Scientist: The target is a DUF3572 domain-containing protein from a Rhodospirillaceae bacterium: MPPSTNYDIESAETLALKAINFILADENLQQGFMATSGIAPEDFKALLGSPDFLGGVLDFLLGNEEQLIKFCEEYEINPADPARARHAFPGAVLDY

The starting nanobody is: QVQLVESGGGLVRTGGSLRLSCAASGSISFLSAFKWYRQAPGLQREWIATISVVGRTSYASSVEGRFTGSRENEETVYLYLNNLEPEDTAVYYCEVRDVVTDEYYWGQGTQVTVSS

Modelled complex:
């Protein structure tokens, strides 16, 4: 049996962690994320266990098409995967 | 330059309990997950538990309900072994893996021996 075609939670967590690393590697992204979320880079480690935080990280990239494309290229991620992964976390009804 | 050291193994009677520790020396990424494996004499190494970056735990069916993994911090995890059976006799290993880079390290193992 193949695994579920839904983006499973473990894969979604891995993708969100890659997104966190992508943001932490770029001071402009850190600033952008803090401006929209209120969360400073120094607080990321304490929030890794929060599905709301992980969803918010994905929302940030999903709302920034240029950076989303760069993220997917850098990490060799299918461009459809971030949106699929977002649904594994609560609050996936954000307007864009 | 990361070294993993497992400890806490020993000889215990059937029905007994042990706490294994896995401690990393040196700096590891806070984006690292830990896994526990074991290898019984004459058998292949078997995955038994995962403690993910976000604290999610999962277990092989052979140990679910008896073993509990926990993470103390970025560098240290525990595996609580309860209601031990002779079939749990094995060398227990931990692996740490950075989920972004896929860089990983293994420990040298700690022996658990369960007497009947």
């Amino acid at each position: 049996m193949p695994p579920s075609t839904n983006y499973d939670i473990e894969s979604a967590e891995t993708l969100a962690l890659k997104a966190i690393n992508f943001i932490l590697a770029d001071e402009n992204l850190q600033q952008g994320f803090m401006a929209t979320s209120g969360i400073a880079p120094e607080d990321f480690k304490a929030l890794l266990g929060s599905p709301d935080f992980l969803g918010g990280v994905l929302d940030f990239l999903l709302g920034n098409e240029e950076q989303l494309i760069k993220f997917c290229e850098e990490y060799e991620i299918n461009p459809a995967d971030p949106a699929r992964a977002r649904h594994a976390f609560p609050g996936a009804v954000l307007d864009y | 330059q990361v070294q993993l050291v497992e400890s806490g193994g020993g000889l215990v009677r059937t029905g007994g309990s042990l706490r294994l520790s896995c401690a990393a020396s040196g700096s590891i990424s806070f984006l690292s997950a830990f896994k526990w494996y074991r290898q019984a004499p004459g058998l292949q190494r078997e995955w038994i538990a995962t403690i993910s970056v976000v604290g999610r735990t999962s277990y092989a069916s052979s140990v679910e309900g008896r073993f509990t993994g926990s993470r103390e911090n970025e560098e240290t995890v525990y595996l609580y072994l309860n209601n031990l059976e002779p079939e749990d006799t094995a060398v227990y290993y931990c692996e740490v893996r950075d989920v972004v880079t896929d860089e990983y390290y293994w420990g040298q193992g700690t022996q658990v021996t369960v007497s009947s």

Where do they meet?

Colleague: On a mostly helical site. Structures and binding effects are predictions, not measurements, and may be mistaken. Numbering each chain sequentially, binder F30 rests against target L24, K45 and L48, while binder L31, V53 and V99 gather around target L17. Binder R56 and E74 form salt bridges with target E13 and K45, respectively.

Scientist: What does F30T/S58E do?

Colleague: Predicted affinity rises, making this the incumbent. In CDR1, threonine gives up the ring's packing and only grazes target L17, while E58 in CDR2 approaches the like-charged target E10. Neither explains the gain, but the binder shifts, which may: its K35 now pairs with E10, its A33 packs there too, and its I28 meets target K45.

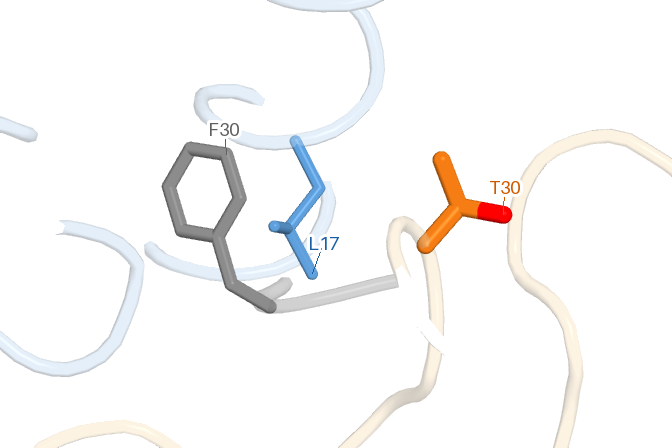
F30T near target L17, with the old binder overlaid on the new pose (old side chain gray, new orange, target residues blue). In every panel, a dashed line is a polar contact in that particular model; only those that persist from model to model count as bonds in the text.

Scientist: And T50K/V99M on that background?

Colleague: Computed binding goes down sharply. T50 skimmed target E10, and V99 in CDR3 lay against target T14 and L17. The longer replacements may not fit, but there is no reliable pose to inspect.

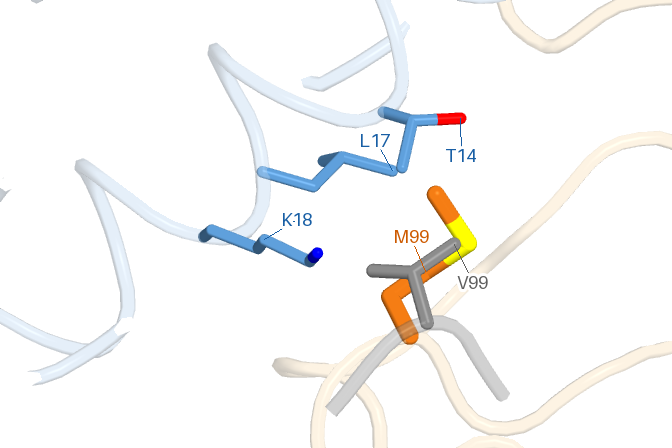
V99M with target T14, L17 and K18.

Scientist: How about L31Y/V99T/V100L?

Colleague: Predicted affinity falls steeply. Y31 gains packing against target L17 and L48, and L100 adds target K18, but polar T99 loosens from target T14 and L17. The binder also moves, losing its V53 backbone hydrogen bond to target E13, and these losses may outweigh the gains.

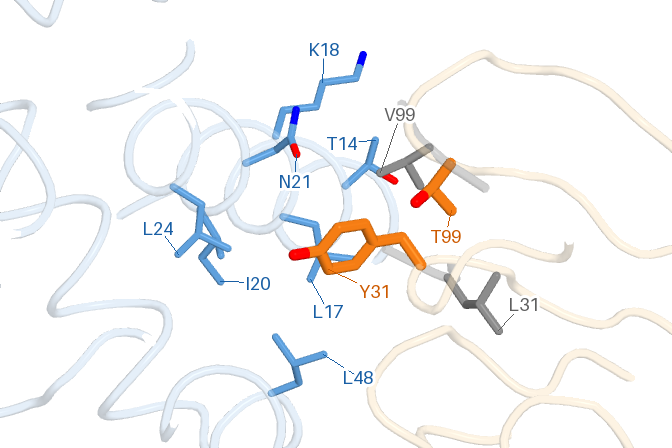
V99T and L31Y with target T14, L17, K18 and L48.

Scientist: What happens with K35R/S52R?

Colleague: Predicted binding is greatly reduced. R35 keeps the salt bridge to target E10, and R52 adds its own, but serine's hydrogen bond to target E13 disappears. A small hydroxyl may suit position 52 better than a bulky charge.

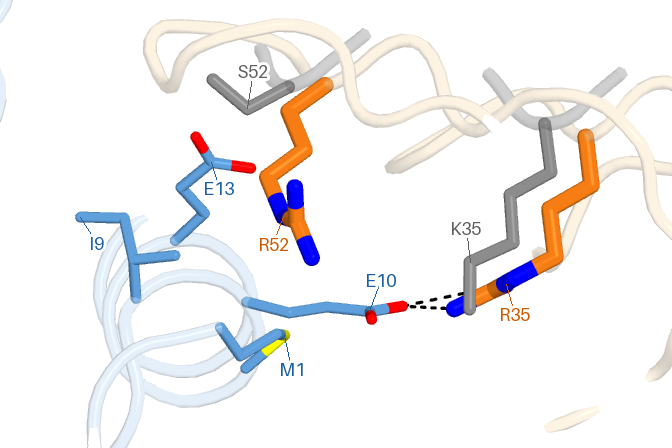
S52R and K35R with target I9, E10 and E13.

Scientist: And S29G/K35N?

Colleague: Computed binding goes down. Position 29 only brushes the target either way. The short, neutral N35 loses the salt bridge to target E10, which seems the likelier cause.

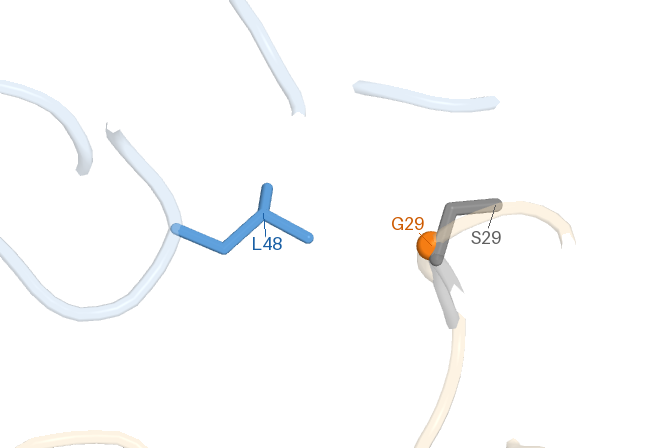
S29G beside target L48.

Scientist: What about L31Q/A33Y?

Colleague: It is predicted to destabilize the complex severely. Position 31 remains peripheral. Y33 hydrogen-bonds to target E13, but the backbones of binder V53 and V54 stop doing so, suggesting that the ring displaces CDR2.

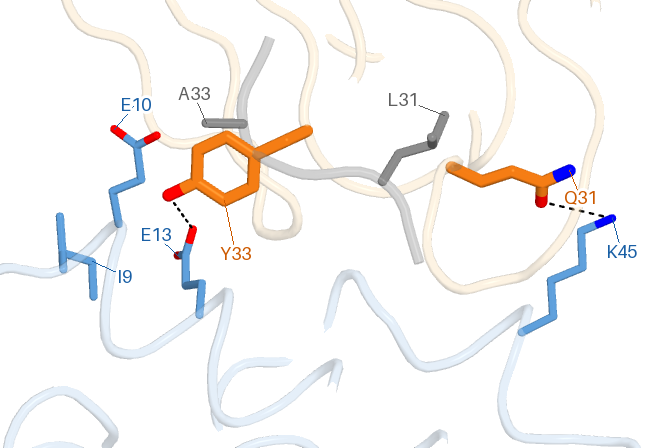
A33Y and L31Q with target E10, E13 and K45.

Scientist: How does S52T/V54I/R56Q fare?

Colleague: Predicted binding is improved, and this variant becomes the incumbent. T52 preserves the hydrogen bond to target E13. I54 keeps both its backbone bond to E13 and its packing against target I9 and P51, while Q56 eases away from I9. Such similar contacts leave the gain unexplained.

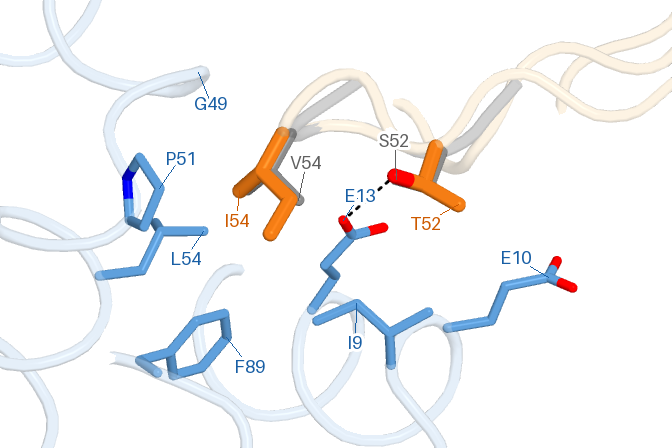
V54I and S52T with target I9, E13 and P51.

Scientist: From there, I28Q/I54F?

Colleague: Predicted affinity falls a long way. The swaps remove the isoleucines lying against target K45 and against target I9 and P51. Phenylalanine may be too large at 54, though the variant cannot be placed with confidence.

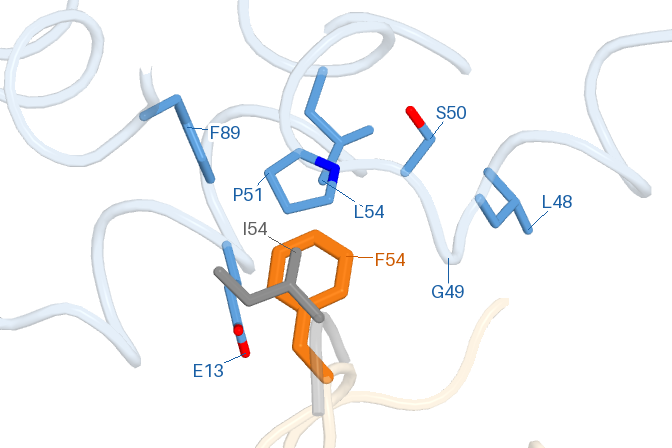
I54F with target E13, P51, L54 and F89.

Scientist: And I28L/L31I/I54S?

Colleague: Computed binding goes down heavily. S54 adds a hydrogen bond to target E13 but lets go of target I9. L28 scarcely reaches target K45, and position 31 stays marginal. The extra bond apparently cannot replace the lost nonpolar packing.

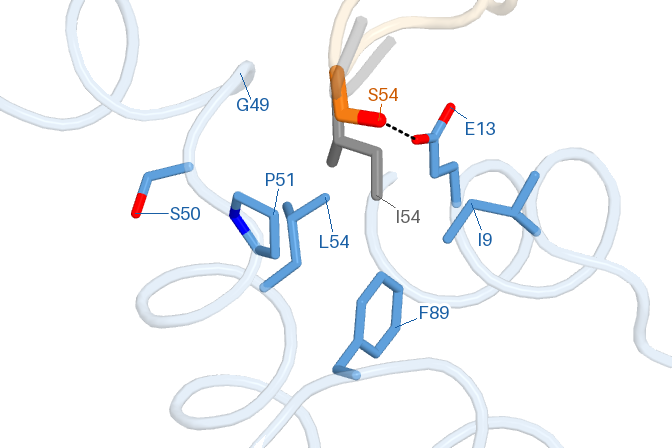
I54S with target I9, E13 and P51.

Scientist: What comes of T30R/L31I/K35L?

Colleague: Predicted binding is drastically reduced, and no trustworthy pose emerges. T30 and L31 made only glancing contacts, whereas K35 paired with target E10. Leucine cannot form that salt bridge, a plausible part of the loss.

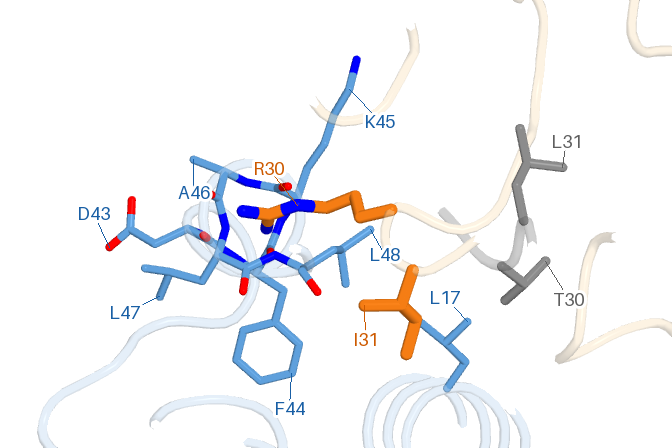
L31I and T30R near target L17, K45 and L48, with the variant overlaid on the earlier pose.

Scientist: What about I28D/L31Y/T52A?

Colleague: It is predicted to destabilize the complex greatly. D28 leaves target K45 despite their opposite charges, and Y31 still only grazes target L17. A52 has no hydroxyl to offer target E13. New polar contacts with target N21 and K18 seem not to compensate.

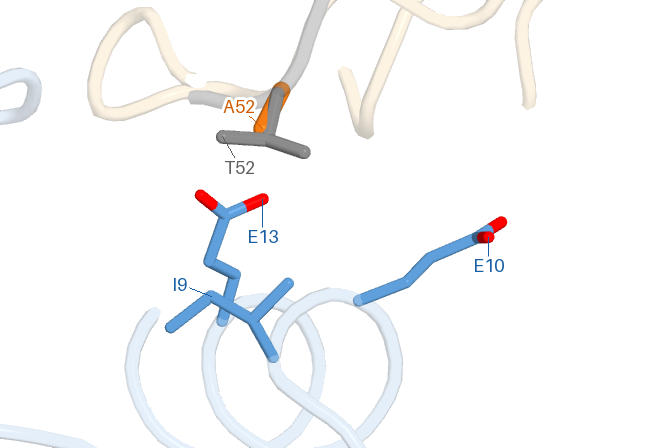
T52A with target I9, E10 and E13.

Scientist: And I54S/R97H?

Colleague: Predicted affinity falls sharply. R97 hardly touched target T14, so suspicion again rests on removing the hydrophobic side chain beside target I9 and P51. The pose is too uncertain to confirm that.

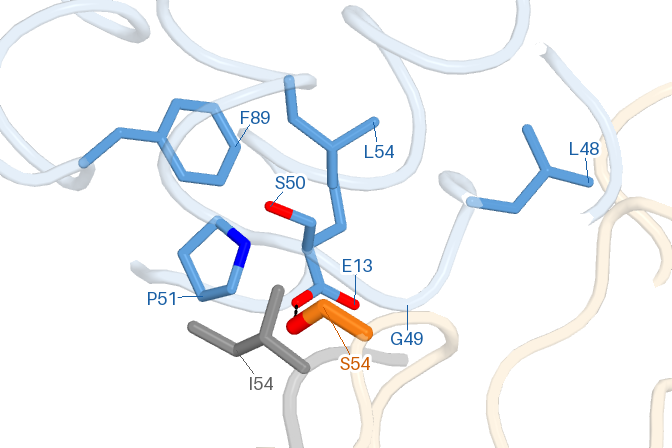
I54S with target E13, P51 and L54.

Scientist: What does T30F/A33G/I54V do?

Colleague: Computed binding goes up, giving a new incumbent. Where threonine barely reached, F30 now nestles against target L17, I20, N21 and L48, a different seat from its starting one. G33 gives up contact with target E10, while V54 keeps isoleucine's contacts and also packs against target E13. The ring plausibly helps, but its effect isn't isolated.

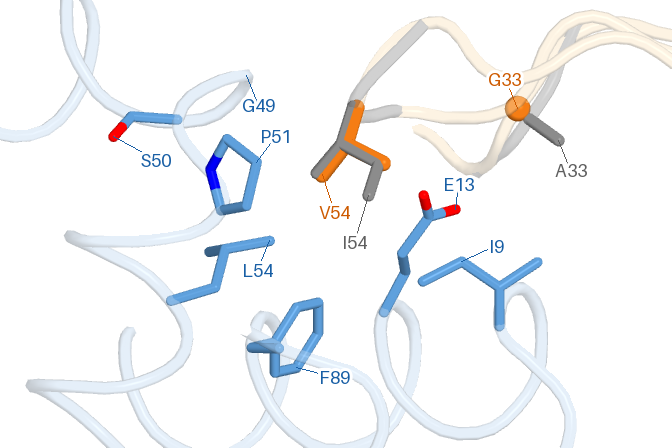
I54V and A33G with target I9, E13 and P51.

Scientist: Building on that, F30Y/R97Y/V99N?

Colleague: Predicted binding is much reduced. Y30 hydrogen-bonds to target N21 but loses target I20 and L48. Y97 drops arginine's hydrogen bond to target T14, although N99 supplies one, and binder E75 loses its salt bridge to target K45. Added polarity may suit the surface around target L17 poorly.

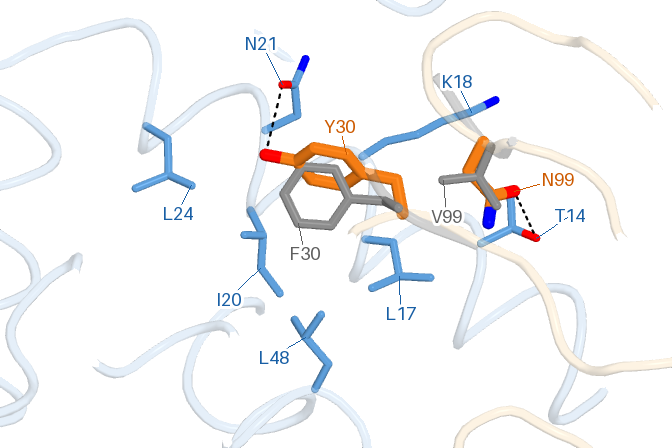
F30Y and V99N with target T14, L17, I20 and N21.

Scientist: And F30Y/V99I?

Colleague: Predicted affinity falls. I99 keeps valine's contacts and adds target K18, but Y30 slips off target L17 and L48. Its hydroxyl may keep the ring from settling between those leucines.

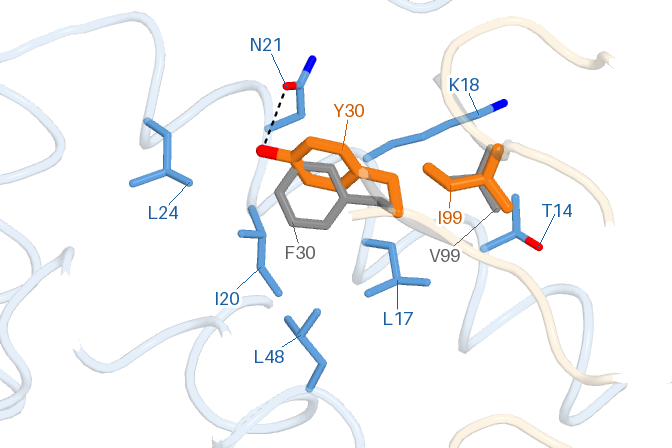
F30Y and V99I with target L17, K18, N21 and L48.

Scientist: How about T52Y/V53H?

Colleague: That pair is predicted to destabilize the complex. H53 retains the backbone bond to target E13 and reaches target L48. Y52 spreads over target I9, E10 and E13 but forfeits threonine's hydrogen bond, probably a poor trade.

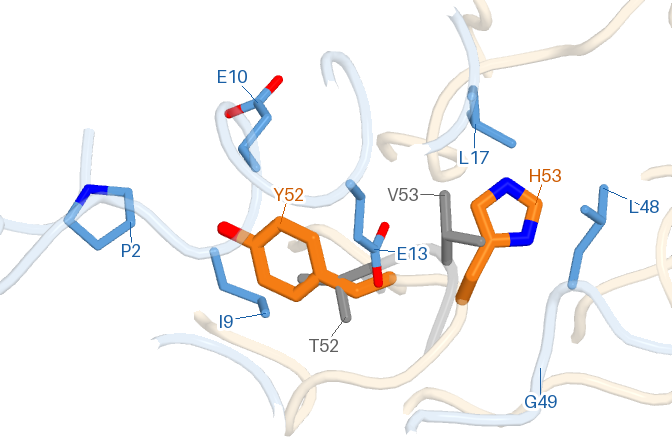
V53H and T52Y with target I9, E10, E13 and L48.

Scientist: What happens with T50S/V53F/V54N?

Colleague: Computed binding goes down steeply. Both valines held target E13 through packing and backbone bonds. Bulk at 53 or polarity at 54 could upset that arrangement, but no dependable pose shows how.

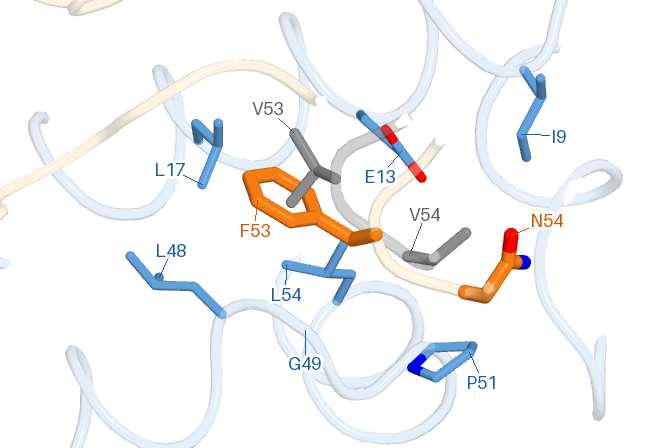
V54N and V53F with target I9, E13, L48 and P51.

Scientist: And F30A/T50I/T52Q?

Colleague: Predicted affinity falls substantially. A30 keeps just a trace of contact with target L17, I50 still only skims target E10, and Q52 loses the hydrogen bond to target E13. The missing ring and bond probably both matter.

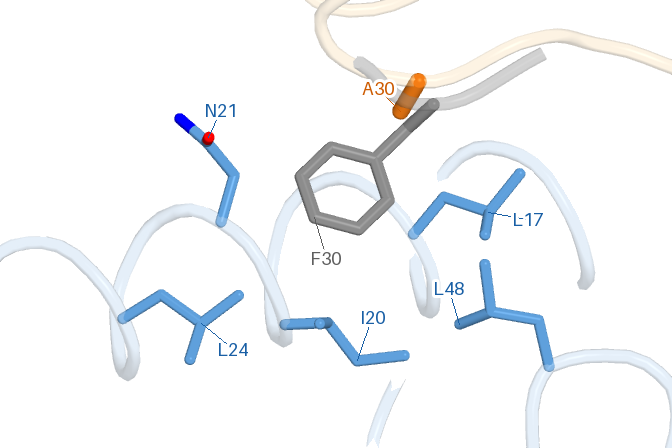
F30A with target L17, I20, N21 and L48.

Scientist: Which design comes out best?

Colleague: The incumbent left by T30F/A33G/I54V, with predicted binding greatly improved over the start. Positions 30 and 54 have reverted, so its net swaps are A33G/S52T/R56Q/S58E: QVQLVESGGGLVRTGGSLRLSCAASGSISFLSGFKWYRQAPGLQREWIATITVVGQTEYASSVEGRFTGSRENEETVYLYLNNLEPEDTAVYYCEVRDVVTDEYYWGQGTQVTVSS

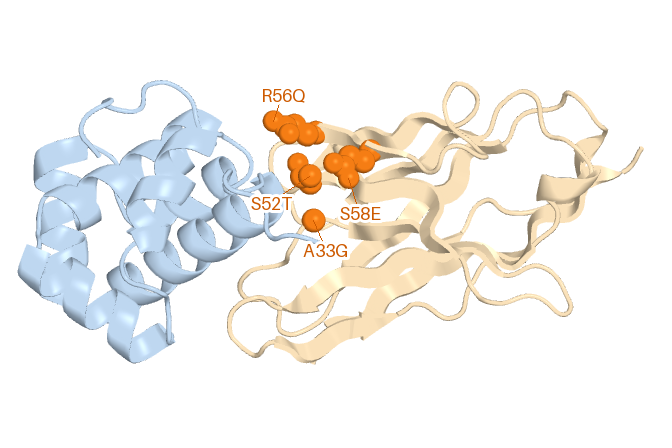
The final complex, with the target pale blue, the binder pale orange and side chains differing from the start as orange spheres.

Scientist: So what does this target want from a binder?

Colleague: The predictions favor a compact CDR2 around target E13, with a small hydroxyl side chain at 52 and backbone hydrogen bonds from 53 and 54. They also favor valine or isoleucine at 54 against target I9 and P51, and lysine at 35 opposite target E10.

In this pose, phenylalanine at 30 and valine at 99 cover the nonpolar patch around target L17. Binder R97 bonds to target T14, binder V100 meets target N21, and framework E74 and E75 engage target K45.

The predictions argue against bulk at 33 or 52, polar or aromatic residues at 54, tyrosine at 30, and removing the charge at 35 or the hydroxyl at 52. Every variant combines swaps, so each of these preferences is an inference.